The target is a bacterial single-stranded DNA-binding protein, which coats exposed DNA during replication and repair. The binding site spans a face of its strands, the neighbouring loops and its acidic C-terminal tail.

Target sequence: MQKGSVNKVVLIGHLGGNPESRFTPSGAAVANFTLATNESWKDSNGEIQDKTEWHRCVMFGKSAELAGDLLKKGQLIYTEGKLQTRNWEDNNGVKRYTTEVVCEQFTMLGRKMESNNSPSQPMNQQNAGPSTEEIDDDLPF

The starting design is a helical minibinder of 79 residues: SSYLDNATQDFMLYVIISFLREGRVAEAEQVVALVQRVNANAGDEREIYRILEELRRFLEANSPRLLRAYDRFERRLAQ

The target's strands present Val10, Ile12, Leu76, Tyr78 and Glu80. Its loops add Lys8 and the stretch from Thr107 to Lys112, and its tail contributes Asp136 to Phe141. All structures and binding changes here are computed rather than measured, and reflect how a structure prediction model rates each variant's interface.

The starting design is the initial running best. The first edit to it, Asn39Trp in the binder's second helix, makes predicted binding weaker. Asn39 hydrogen bonds to the backbone of the target's Met108, whereas with tryptophan the model cannot place the binder reliably. A bulky ring is probably a poor substitute for a small amide so close to the target's main chain.

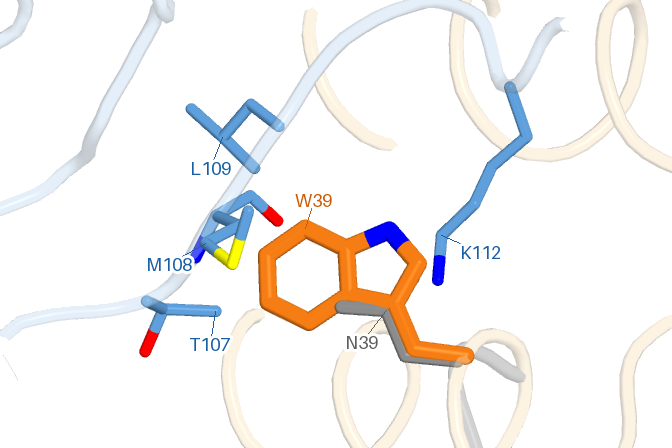
Asn39Trp is overlaid on the earlier pose, with the old side chain in gray, the new one in orange and the target's Thr107, Met108, Leu109 and Lys112 in blue. Here and below, any dashes link polar atoms that lie close in one sampled model; some don't hold up in repeat predictions, and the text doesn't count them.

With Ile16Lys, in the first helix, the binder is predicted to bind far more weakly. Ile16 rests against the target's Tyr78, and the lysine design has no dependable bound arrangement. The likely cost is putting a charge where a compact, nonpolar side chain fits.

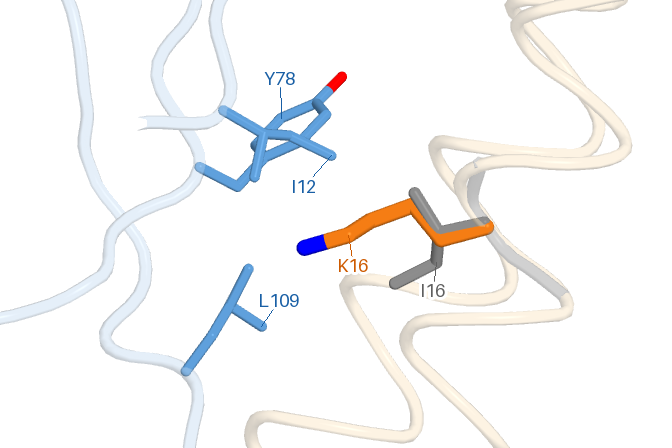
Ile16Lys is laid onto the earlier pose beside the target's Ile12, Tyr78 and Leu109.

Gln9Thr, also in the first helix, is predicted to be neutral. Gln9 only grazes the target's Leu109 and Gly110, while threonine makes no lasting contact and the binder shifts. There seems to have been little to lose, and the running best keeps its glutamine.

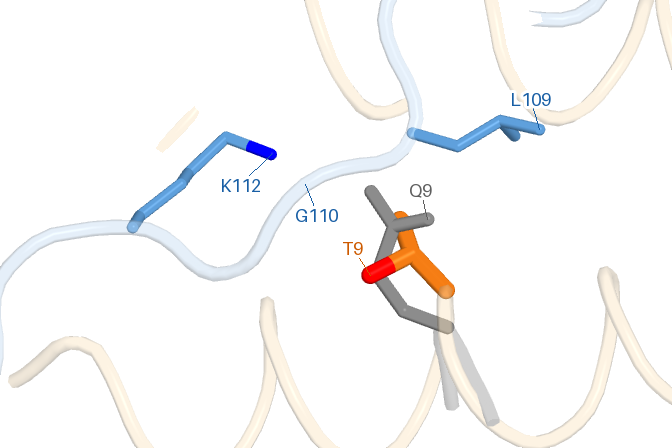
Gln9Thr is shown with the target's Leu109, Gly110 and Lys112.

Further along that helix, Arg21Trp is predicted to be strongly deleterious. Arg21 has no consistent contact with the target, yet replacing it leaves the model unsure where the binder sits. The contacts do not explain this result.

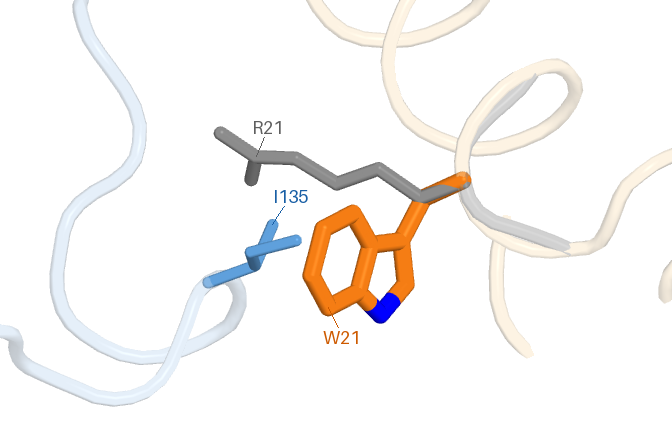
Arg21Trp is superimposed on the earlier pose, with the target's Ile135 drawn.

The design carrying Phe73Ile, in the fourth helix, is predicted to bind much worse. The binder's Phe73 lies against Phe141, the target's last residue, and with isoleucine no convincing complex emerges. Both side chains are hydrophobic, so the reach or flat face of the ring may be what matters.

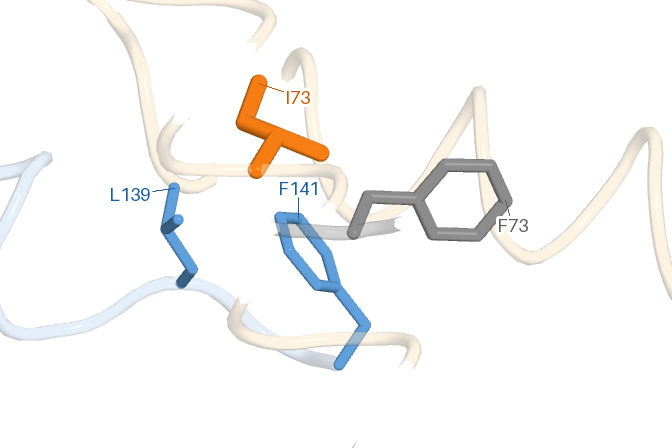
Phe73Ile is overlaid on the earlier pose near the target's Leu139 and Phe141.

Back in the first helix, Ile16Trp makes predicted binding far weaker. Where isoleucine meets the target's Tyr78, tryptophan leaves the whole docking uncertain. It adds no charge, which suggests that this position is also sensitive to size and shape.

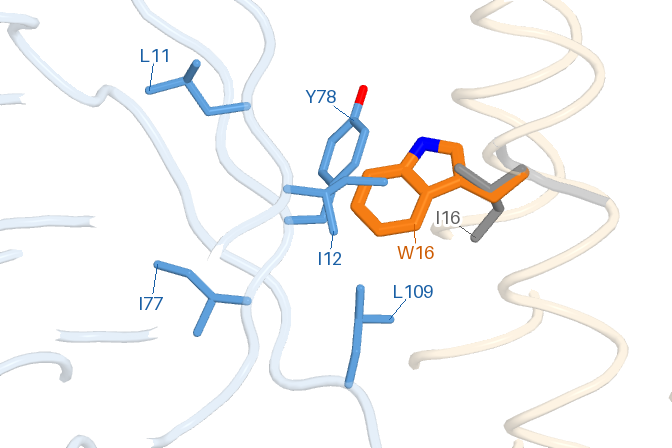
Ile16Trp is placed on the earlier pose among target residues including Ile12, Tyr78 and Leu109.

The Arg21Leu design is predicted to bind much more weakly. There is no stable arginine contact with the target to lose, but the binder's placement again becomes unreliable. Leucine is much smaller than tryptophan, so bulk alone is an unlikely cause.

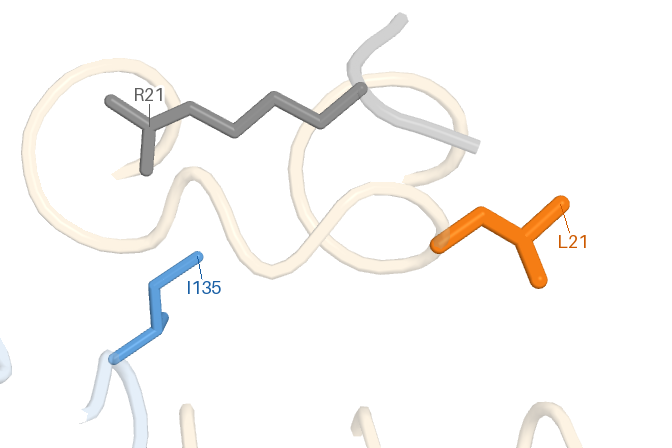
Arg21Leu is laid onto the earlier pose, alongside the target's Ile135.

In the second helix, Gln36Tyr is predicted to be highly deleterious. Gln36 both hydrogen bonds to the target's Thr107 and nestles against it, while the tyrosine design cannot be positioned with confidence. Tyrosine can form hydrogen bonds too, but its rigid ring probably cannot put the hydroxyl where the amide sat.

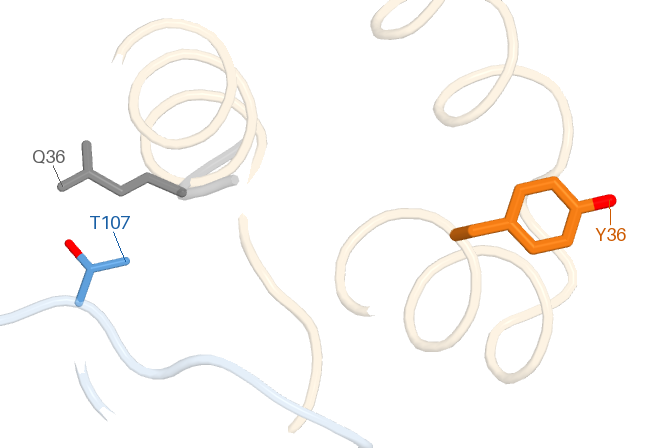
Gln36Tyr is superimposed on the earlier pose next to the target's Thr107.

Ser2Gln, at the start of the first helix, gives weaker predicted binding. Ser2 merely brushes the target's Ser115, and with glutamine the model finds no trustworthy arrangement. So faint a contact offers little explanation for the loss.

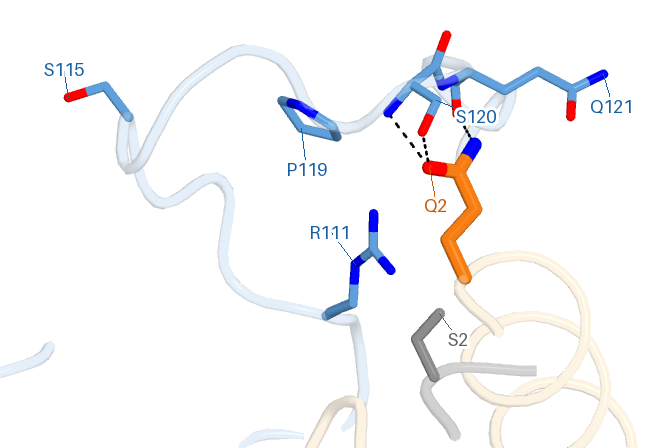
Ser2Gln appears with target residues including Arg111, Ser115 and Pro119.

With Ile16Gln, the binder is predicted to bind far worse. The contact with the target's Tyr78 again gives way to an ill-defined complex. Glutamine is uncharged and moderate in size, so together with lysine and tryptophan it points to a need for a side chain that is both nonpolar and compact.

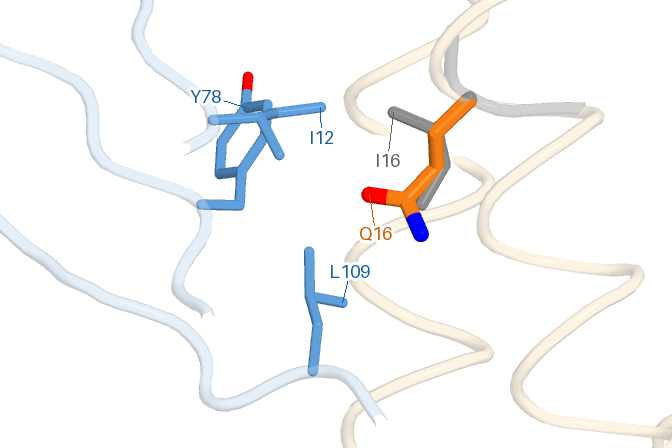
Ile16Gln is overlaid on the earlier pose with the target's Ile12, Tyr78 and Leu109.

Predicted binding is much weaker for Arg21Ile. As before, a position with no persistent target contact changes, and the binder loses its well-defined placement. All three replacements are hydrophobic, so arginine might support the binder's own fold or attract the acidic tail from a distance, though the contacts establish neither.

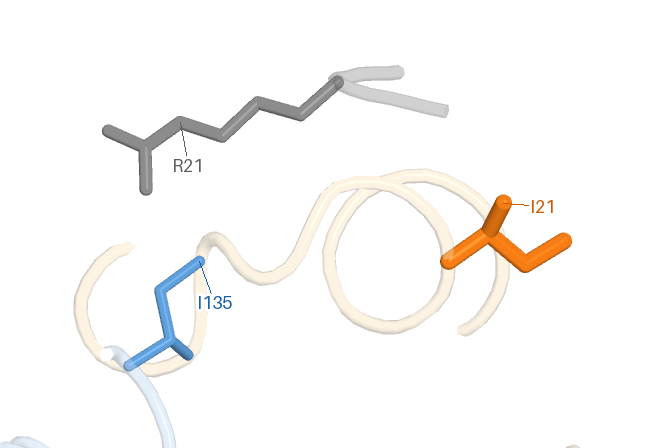
Arg21Ile is set on the earlier pose, with the target's Ile135 in view.

The design with Leu13Thr, in the middle of the first helix, is predicted to bind far more tightly and becomes the running best. Leu13 presses against the target's Ile12, whereas threonine only lightly touches Leu76, Leu109 and Gly110. Those light contacts hardly account for so large a gain. One possibility is that the smaller side chain lets the rest of the helix settle more comfortably onto the target.

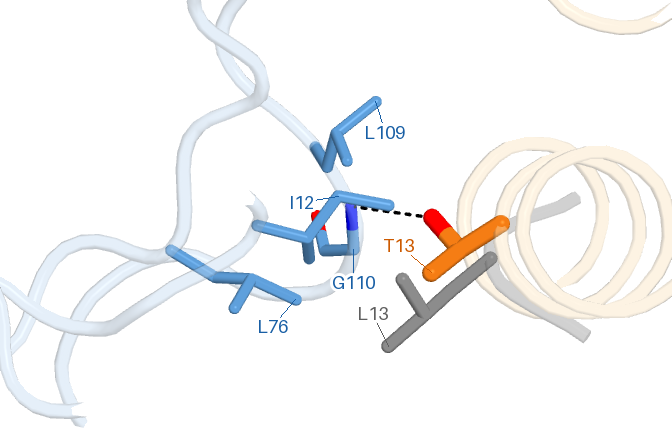
Leu13Thr is shown among the target's Ile12, Leu76, Leu109 and Gly110.

Added to the Thr13 design, Val32Leu in the second helix is predicted to be strongly deleterious and is not kept. Leucine touches the same target residues as valine, Tyr78 and Thr107, but the binder moves. Its Ile17 leaves the target's Ile12, and its Glu29 loses both a salt bridge to Lys8 and contact with Glu80. The longer side chain may act as a wedge, preserving local contacts while disturbing others.

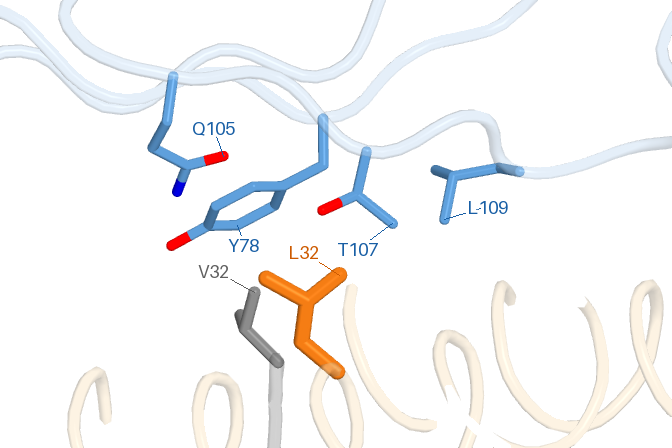
Val32Leu is drawn with the target's Tyr78, Gln105, Thr107 and Leu109.

Glu29Arg, also in the second helix of the Thr13 design, makes predicted binding stronger. Glu29 pairs with the target's Lys8 but sits close to the negative Glu80. Arginine reverses this, forming a salt bridge with Glu80 while lying near the positive Lys8. The binder also shifts, so that its Gln9 hydrogen bonds to the backbone of the target's Arg111 and its Leu20 meets Tyr78. Since either charge brings both attraction and repulsion, the gain may come from better geometry. Arg29 joins Thr13 in the running best.

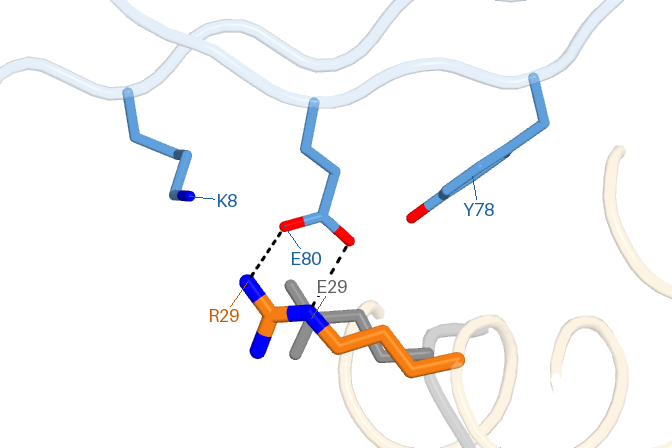
Glu29Arg appears beside the target's Lys8, Tyr78 and Glu80.

On that background, Asp5Tyr in the first helix is predicted to be beneficial. Asp5 has no regular partner on the target, but tyrosine lies against Lys112, plausibly because an aromatic ring suits lysine's long carbon chain. The binder's Asn6 and Asp10 also gain contact with the target's Arg111, and Asp10 forms a salt bridge to it, although Gln9 loses its hydrogen bond there. Tyr5 is carried forward.

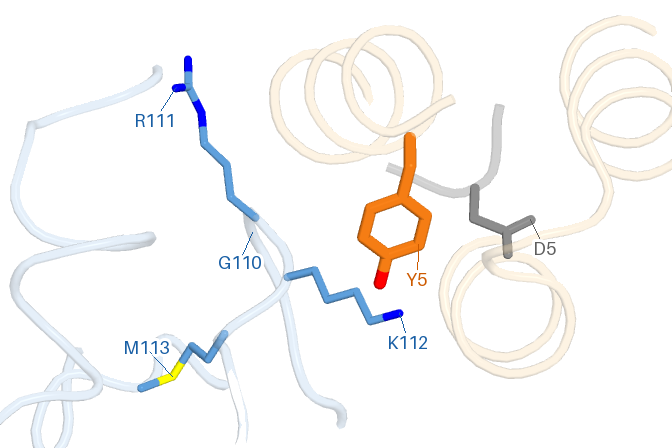
Asp5Tyr is shown with the target's Gly110, Arg111, Lys112 and Met113.

At the same position, Tyr5Glu gives a design that is predicted to bind worse than the running best. Glutamate holds no sustained contact with the target, so the packing against Lys112 goes, as does that between the binder's Asp10 and the target's Arg111. A negative charge might seem a natural match for this basic loop, but neither acidic residue engages it from position 5.

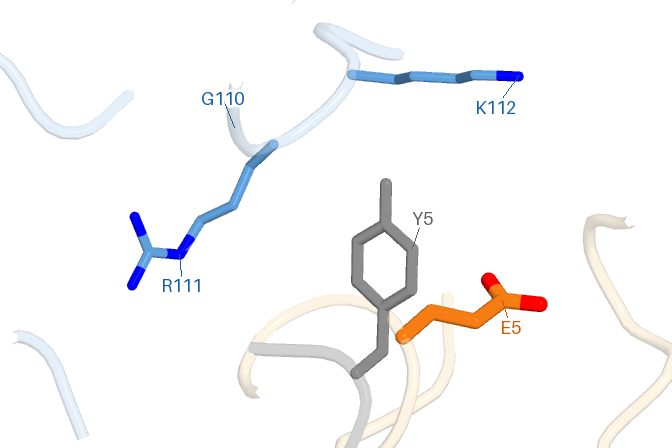
Tyr5Glu is drawn near the target's Gly110, Arg111 and Lys112.

The best design overall combines Asp5Tyr, Leu13Thr and Glu29Arg. It is predicted to bind far more tightly than the starting design, and its interface is modelled with confidence.

Final sequence: SSYLYNATQDFMTYVIISFLREGRVAEARQVVALVQRVNANAGDEREIYRILEELRRFLEANSPRLLRAYDRFERRLAQ

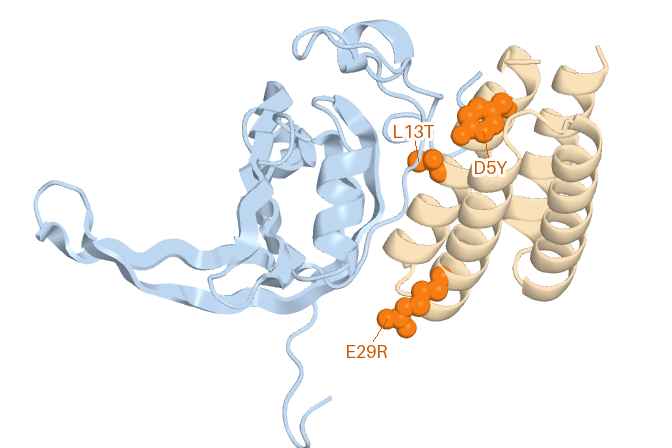
The whole final complex shows the target in pale blue and the binder in pale orange, with the side chains that differ from the start as orange spheres.

The predictions favor a binder that covers the target's strands and adjoining loop with closely fitted nonpolar side chains. The binder's Ile16 and Val32 meet Tyr78, its Ile17 and Leu20 cover the patch formed by Ile12 and Val10, and its Val35 lies against Thr107 and Leu109. At position 13, the smaller threonine is preferred to leucine, and at position 29 an arginine paired with the target's Glu80 is preferred to glutamate.

Along the target's loop, the favored design uses the amides of Asn6, Gln9, Gln36 and Asn39 for hydrogen bonds, the ring of Tyr5 against Lys112, and the charge of Asp10 against Arg111. It holds the tail with the aromatic Phe11, Tyr14 and Phe73, together with Arg72 and Arg76.

The predictions argue against polarity or bulk at binder position 16, a longer side chain at 32, aromatic rings at 36 and 39, an acid at 5, and loss of the ring at 73. They also favor keeping Ser2 and Arg21, even though neither has an evident role at the interface.